A nanobody against a Myxococcia carrier domain-containing protein

The binder covered a surface of short helices and adjoining loops, where exposed leucine and isoleucine side chains lay beside acidic and small polar residues. That surface belongs to a carrier domain-containing protein from Myxococcia, and the sequence used here may represent just one domain. All the structures and outcomes below were computed from models of the interface, and none was measured.

Target sequence: MIDPVTLSWYTMSTSKTKTNETDSPLLIMVEHMDRDQTIQKIKEIIAETSKLGINADEVGDEPNVVTRLGLQSTQILEITVELENEFGIEFEDTEITEELWTSVGSLADGITAKKG

Starting nanobody: QVQLVETGGGLVQAGGSLRLSCATSGFTGGIAIRGWYRQAPGKERELVASISFRGSIDYADSVKGRFTISRDNAKNTISLEMNSLKPDDTAVYYCNIRDLLNPGDNNWGQGTQVTVSS

Predicted starting complex, target first:
């Protein structure tokens, strides 16, 4: 029997059927990583891999991340490899562009697109 | 200022071979696609072969198995070995660098003529 609170929550969430909370929360917890979590991980990787002596918060969300941080091509390639490893993806060489590298948001969107 | 200089063109009989070379100076980017394009009279310029900064190679279908692109990073050159040449391969061949991080920087050589006679 599904109580009214569970039904109300269920219609607001990803499912309309009367189910217990076990199915939906488990799937979300195992494989889901929202955009903010992805961006935070990208910032951590940039800060660590670039060796600029900055923390993740100092990477920032603003456009022109390559220019703002003074990243060289070798650092960009190293960071790209670490992103591929972390997220289990592989960018095509033609995808490693100014457009992808506009911001941490652009990187997050590119990673999400590769995960399918 | 980026400069690209093609060499190795000329007249060759069908079935013959040529090796084109492209010397690059003034290019400092590390993330680029380098390649060979060709343009025959009355036709649009088309991709022949390309090689990326990570070494990924792409060929036009019409040249697969006959042409080989290679790169010498120490000399800042790329080469195109052309075997089993056909009259349809007659064109001006252009060297190109496409800088993926600076899309306005699309650099071309002046071209070298390849003429394949029957």
């Amino acid at each position: 029997m599904i109580d009214p609170v569970t039904l109300s929550w269920y219609t607001m969430s990803t499912s309309k059927t009367k189910t217990n909370e076990t199915d939906s929360p488990l799937l979300i917890m195992v494989e889901h990583m929202d955009r903010d979590q992805t961006i935070q991980k990208i910032k951590e990787i940039i800060a660590e891999t670039s060796k600029l002596g900055i923390n993740a918060d100092e990477v920032g969300d603003e456009p022109n991340v390559v220019t703002r941080l003074g990243l060289q091509s070798t650092q960009i390639l190293e960071i790209t490899v670490e992103l591929e490893n972390e997220f289990g993806i592989e960018f095509e060489d033609t995808e490693i562009t100014e457009e992808l590298w506009t911001s941490v948001g652009s990187l997050a969107d590119g990673i999400t697109a590769k995960k399918g | 200022q980026v400069q690209l200089v093609e060499t190795g063109g000329g007249l060759v009989q069908a079935g013959g071979s040529l090796r084109l070379s492209c010397a690059t100076s003034g290019f400092t980017g590390g993330i680029a696609i380098r390649g060979w394009y060709r343009q025959a009279p009355g036709k649009e310029r088309e991709l022949v072969a390309s090689i990326s900064f990570r070494g990924s190679i792409d060929y036009a279908d019409s040249v697969k198995g006959r042409f080989t692109i290679s790169r010498d990073n120490a000399k800042n050159t790329i080469s195109l070995e052309m075997n089993s040449l056909k009259p349809d391969d007659t064109a001006v061949y252009y060297c190109n660098i496409r800088d993926l991080l600076n899309p306005g920087d699309n650099n071309w050589g002046q071209g070298t003529q390849v003429t394949v006679s029957s």

Numbering runs sequentially along each chain and follows no antibody scheme. In the starting model, CDR1 lay against the target's helical stretch from S73 to L77, CDR2 gathered around target D93, and CDR3 ran alongside target T97 and E98. Binder F53 rested on target L77, D93 and I96. Each mutant was built on the running best and compared with it.

The first mutation was I31F, in CDR1, where the isoleucine nestled among target S73, I76, L77 and I96. Predicted binding was greatly reduced, and the model could not place the binder reliably. An aromatic ring was probably too large and rigid for this mostly aliphatic patch.

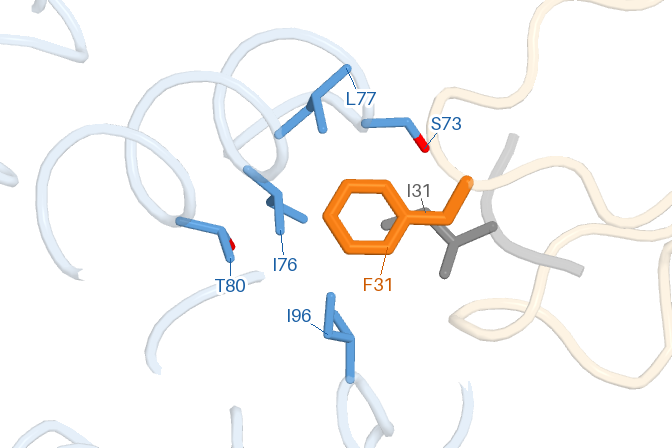
I31F near target S73, I76, L77 and I96, with the old side chain gray, the new one orange and target residues blue. Throughout, dashed lines are the polar contacts of just the one model drawn; the description keeps to bonds found in a majority of the models.

R54K in CDR2 was paired with L100S in CDR3. The arginine formed salt bridges with target E84 and D93 and a hydrogen bond to the F91 backbone, while the leucine lay against target T97 and bonded backbone to backbone with E98. The pair came out far behind in the prediction, with no trustworthy pose. Lysine lacks arginine's broad hydrogen-bonding head and serine lacks leucine's nonpolar bulk, so either could have been responsible.

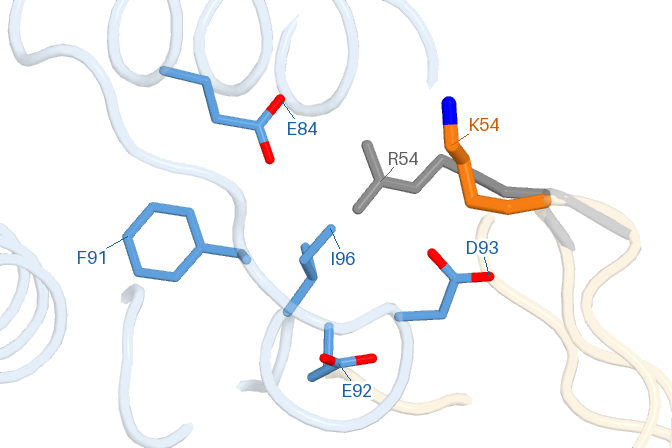
R54K overlaid on the earlier pose, near target E84, F91 and D93.

P103K replaced a CDR3 proline that leaned on target E98. Predicted binding was essentially unchanged, and the mutation was not kept. The lysine gained a backbone hydrogen bond to E98 but no salt bridge, while binder L100 lost contact with target T97. The gain and loss may have cancelled.

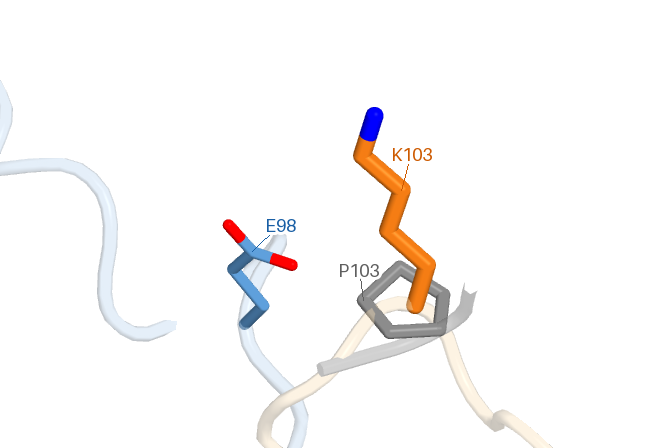
P103K beside target E98.

G55L put a side chain on a CDR2 glycine that only grazed target D93. This mutant outperformed in silico and became the running best. The leucine made no consistent contact with the target, so the contacts did not explain the gain, though it may have restricted the loop's flexibility.

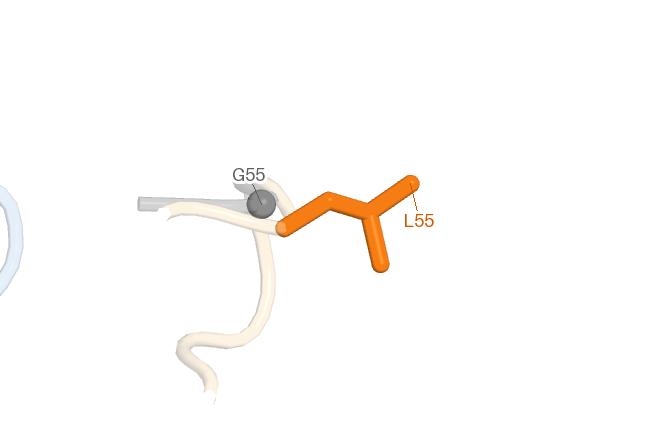
G55L, with no target residue close enough to be drawn.

L101A shortened a CDR3 leucine that rested against target T97. It was predicted to impair binding severely, and no dependable pose emerged. A lone methyl group probably could not reach far enough to cover that surface.

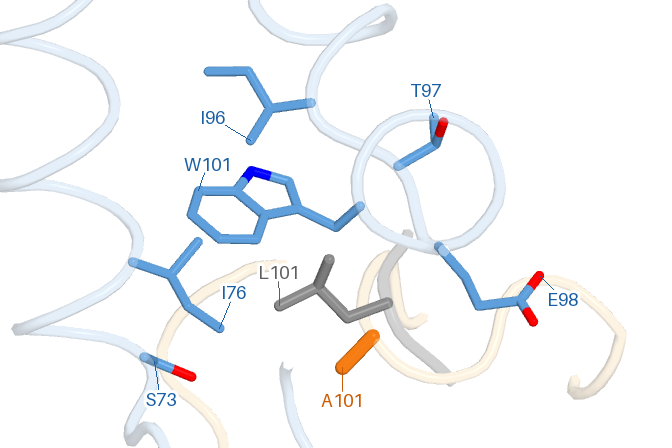
L101A overlaid on the earlier pose, near target I76, T97, E98 and W101.

Next door, L100G removed the side chain that met target T97, at the residue whose backbone paired with E98. The mutant underperformed badly in silico, leaving the binding mode uncertain. Glycine can still make backbone hydrogen bonds, but it offers no side-chain packing and may have loosened the loop.

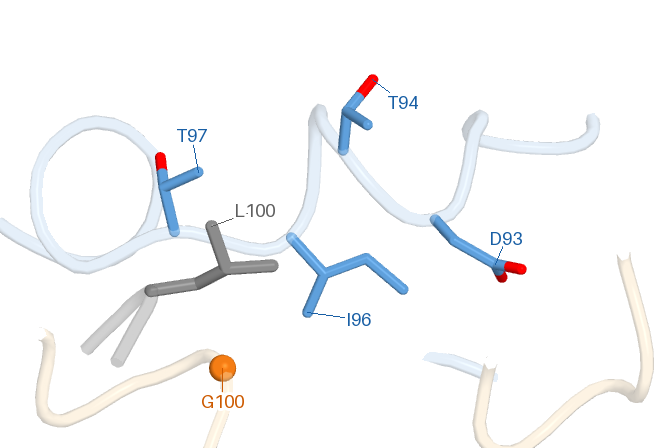
L100G near target D93, T94, I96 and T97.

L101E put a negative charge in place of the other leucine touching target T97. Predicted binding fell steeply, again without a reliable pose. A carboxylate would probably be unwelcome beside target E98 and would make a poor substitute for a nonpolar contact.

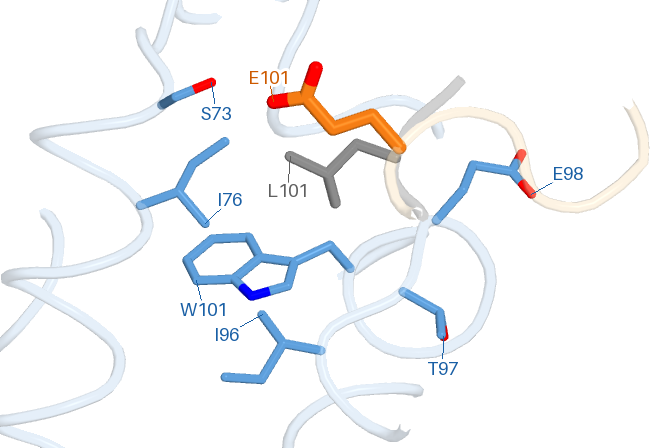
L101E overlaid on the earlier pose, near target T97, E98 and W101.

I31L moved the branch point of the side chain lying among target S73, I76, L77 and I96. The mutant was predicted to bind more weakly. Leucine kept L77 and I96 but lost S73 and I76, and binder I33 came away from target T94. Together with the phenylalanine result, this suggested that the patch favored isoleucine's shape as well as its hydrophobicity.

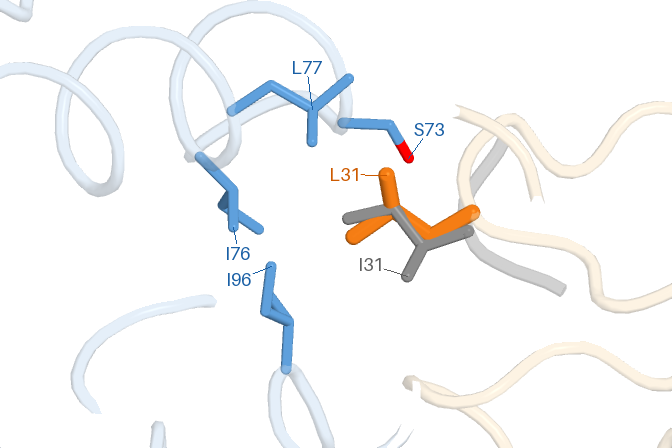
I31L among target S73, I76, L77 and I96.

S52H and P103H introduced histidines into CDR2 and CDR3. The serine sat against target D93 and hydrogen-bonded to it, and the proline touched target E98. In the prediction this mutant fell far behind and could not be docked with any certainty. A ring may have crowded D93, although the two mutations could not be separated.

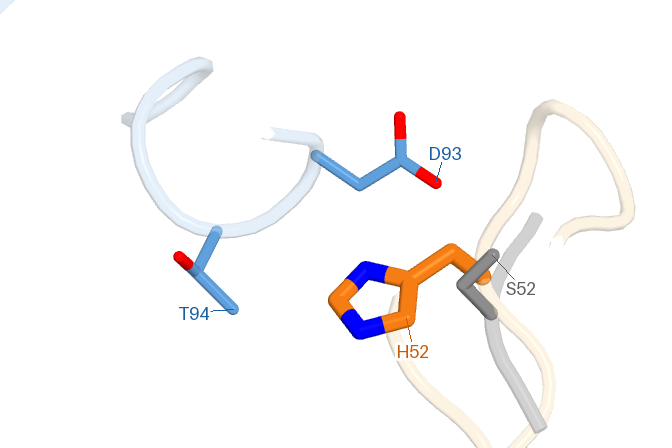
S52H near target D93 and T94.

L100K exchanged the leucine beside target T97 and E98 for a long, positively charged residue. It was predicted to bind far more weakly, and its pose was unresolved. Despite the acidic residues nearby, this position seemed to prefer a compact nonpolar side chain.

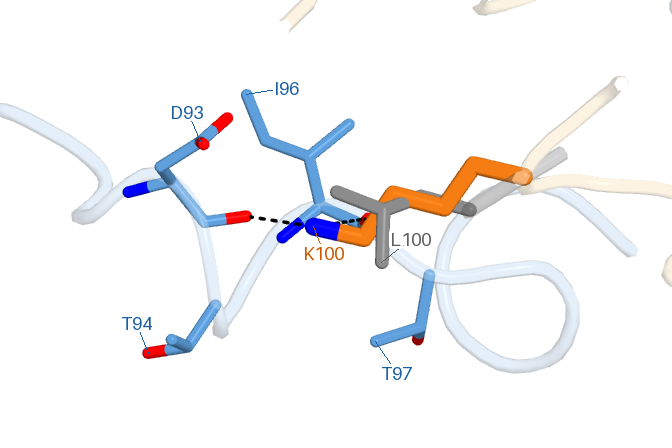
L100K near target D93, T94, I96 and T97.

G29S and L101M were then made together. The CDR1 glycine had no persistent target contact, and the CDR3 leucine lay on target T97. Predicted binding improved, and both mutations were carried forward. The serine just brushed target S73, while the methionine reached E98 as well as T97. A flexible, nonpolar methionine plausibly followed the surface better, but neither mutation was tested alone.

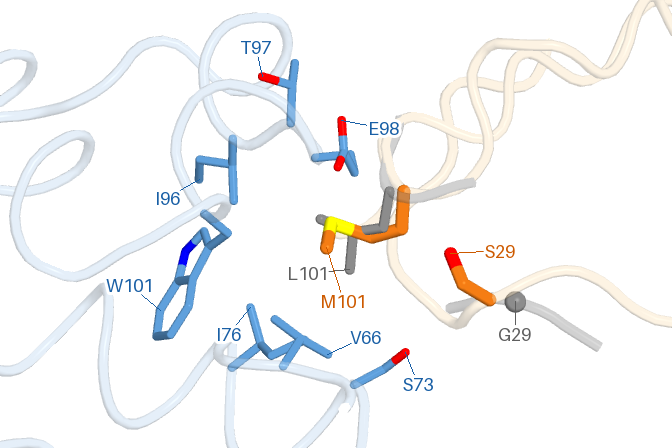
L101M and G29S, with target S73, I76, T97, E98 and W101.

R54Y placed an aromatic residue where the arginine engaged target E84, D93 and the F91 backbone. The mutant underperformed by a wide margin in silico, and no credible pose was found. Tyrosine can donate a hydrogen bond, but presumably could not replace a positive charge between these carboxylates.

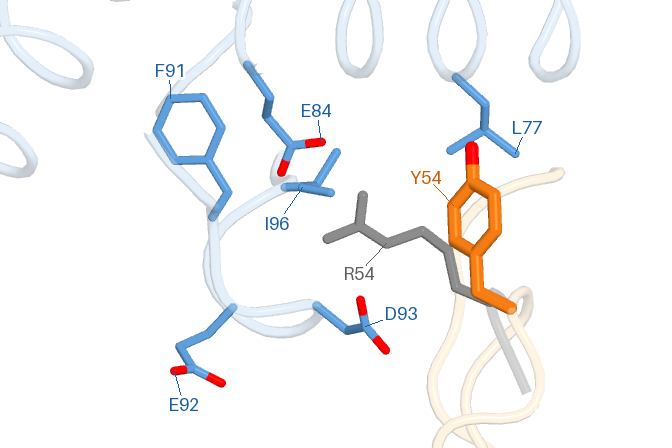
R54Y overlaid on the earlier pose, near target E84, F91 and D93.

G30L in CDR1 was combined with S52R in CDR2. The glycine made a backbone hydrogen bond to target S73, and the serine hydrogen-bonded to target D93. Together they were predicted to impair binding heavily. L30 kept its bond and added contact with target T74, whereas R52 touched D93 with neither a hydrogen bond nor a salt bridge. Binder R54 gained a backbone hydrogen bond to D93 and binder M101 reached target W101, but L100 lost target T94 and T97. The bulky arginine was a plausible cause, though it was not isolated.

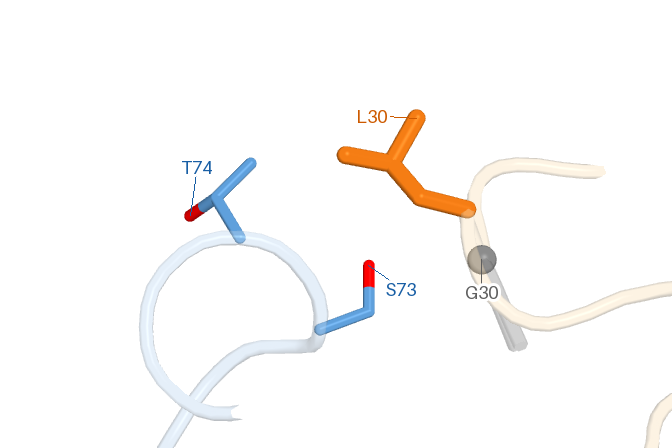
G30L beside target S73 and T74.

R54P substituted proline for the arginine linking target E84, D93 and F91. Predicted binding was sharply reduced, with no convincing placement of the binder. Proline removed the charge and the hydrogen-bond donors, and may also have bent CDR2.

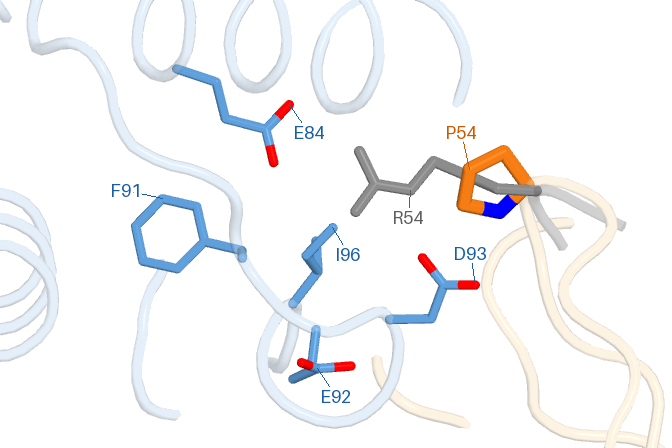
R54P overlaid on the earlier pose, near target E84, F91 and D93.

G30V changed only the glycine whose backbone bonded to target S73. This mutant came out ahead in the prediction and took over as the running best. Valine preserved the bond and settled against target S73 and T74. Binder M101 also gained target I76 and W101, while L100 lost target T94. A small branched side chain apparently covered surface that glycine had left bare.

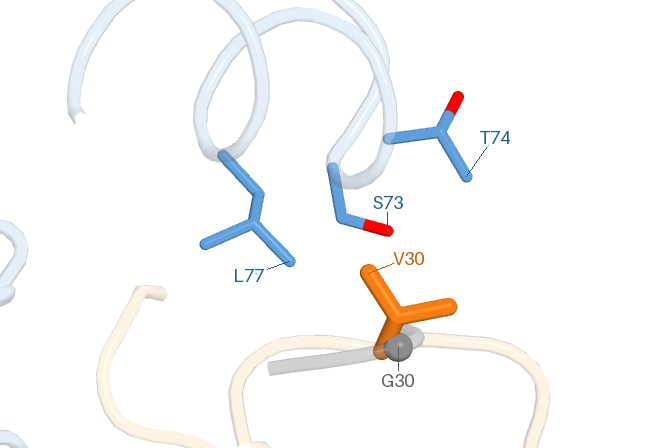
G30V beside target S73, T74 and L77, with the old binder overlaid on the new pose.

M101H replaced the methionine that by now touched target I76, T97, E98 and W101. Predicted binding was much weaker. Yet histidine retained all those neighbors and added hydrogen bonds to the backbone of target I96 and T97, so the contacts alone did not account for the drop. Burying a polar ring in a partly hydrophobic site may have cost more than the bonds returned.

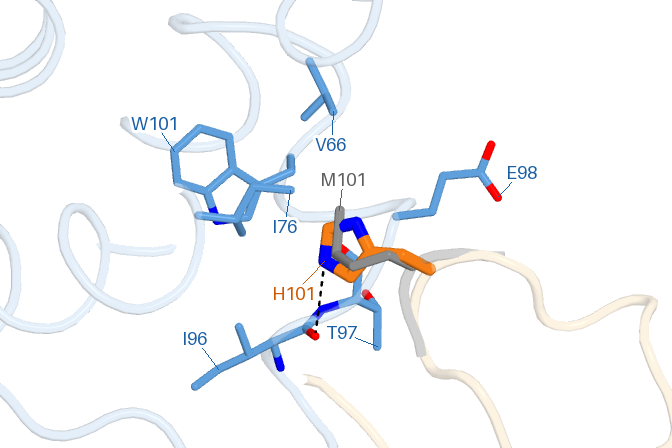
M101H among target I76, I96, T97, E98 and W101.

S52N modestly enlarged the serine that hydrogen-bonded to target D93. The prediction put it far behind. Asparagine kept a hydrogen bond, but binder R54 lost its salt bridge and packing with D93, and L100 traded target T97 for D93. The larger residue seemed to disturb the arrangement around the aspartate, which would also fit the histidine and arginine mutants.

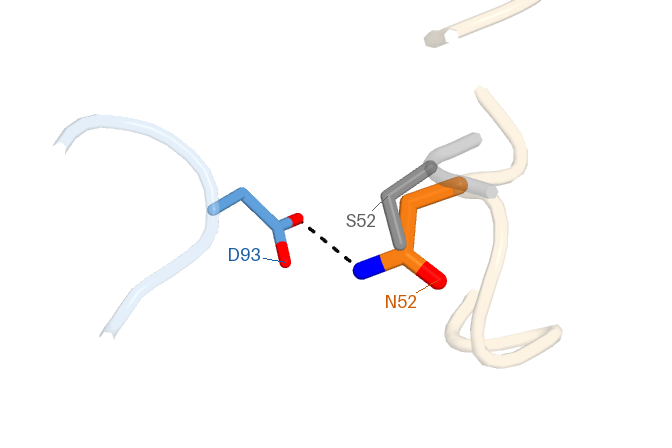
S52N beside target D93.

L100F put a ring in place of the leucine that touched target T97 and paired with the E98 backbone. The mutant was predicted to bind more weakly. Phenylalanine spread across target V66, I76, I96, T97, E98 and W101, but the backbone hydrogen bond disappeared. Binder I31 lost target I96, and M101 lost target I76 and T97, although M101 picked up S73 and binder I33 met T94. The ring appeared to win its contacts at its neighbors' expense.

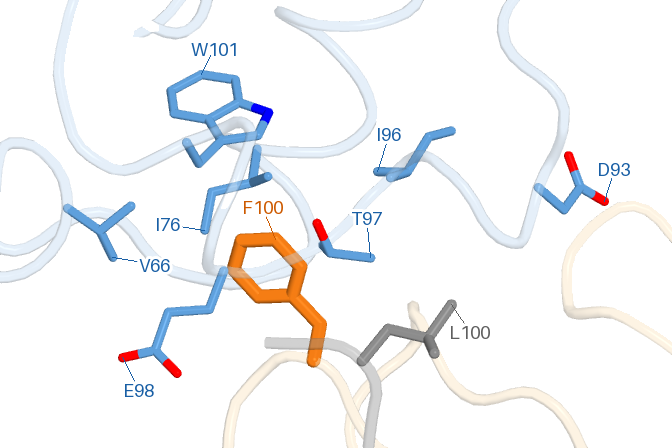
L100F among target V66, I76, I96, T97, E98 and W101.

The best design overall carried G29S, G30V, G55L and L101M. It came out far ahead of the starting nanobody in the prediction, and its interface was modelled with confidence.

Final nanobody: QVQLVETGGGLVQAGGSLRLSCATSGFTSVIAIRGWYRQAPGKERELVASISFRLSIDYADSVKGRFTISRDNAKNTISLEMNSLKPDDTAVYYCNIRDLMNPGDNNWGQGTQVTVSS

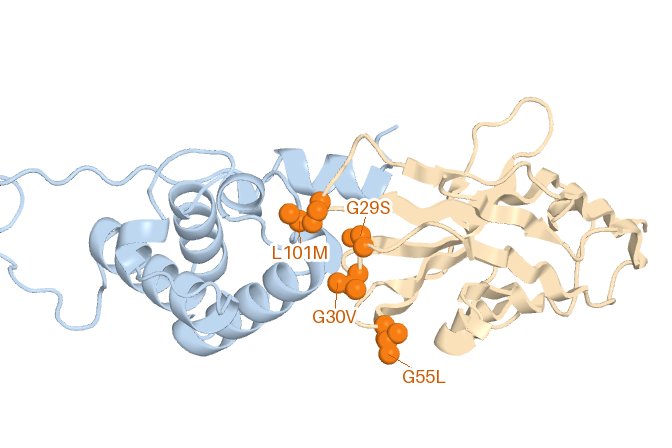
The whole final complex, with the target pale blue, the binder pale orange and the side chains that differ from the start as orange spheres.

At the target's hydrophobic patch of I76, L77 and I96, the predictions favored isoleucine at binder position 31 over leucine or phenylalanine. F53 shared that patch but was never varied. At position 30 they favored a small branched residue, valine, covering target S73 and T74 while keeping the backbone hydrogen bond.

Around target E84 and D93, they favored arginine at binder position 54 with a small serine at 52, and every replacement of either fared much worse, alone or in combination. Leucine at 55 helped without a clear contact to explain it.

Along target T97 and E98, they favored leucine at binder position 100, with its backbone pairing intact, and a long nonpolar residue at 101, where methionine reached target I76 and W101. Position 103 tolerated lysine. The changes to avoid, by these predictions, were truncation or charge at 100 and 101, rings at 31, 100 and 101, and added bulk at 52. Extra contacts were a poor guide when they buried polar groups or displaced a neighbor.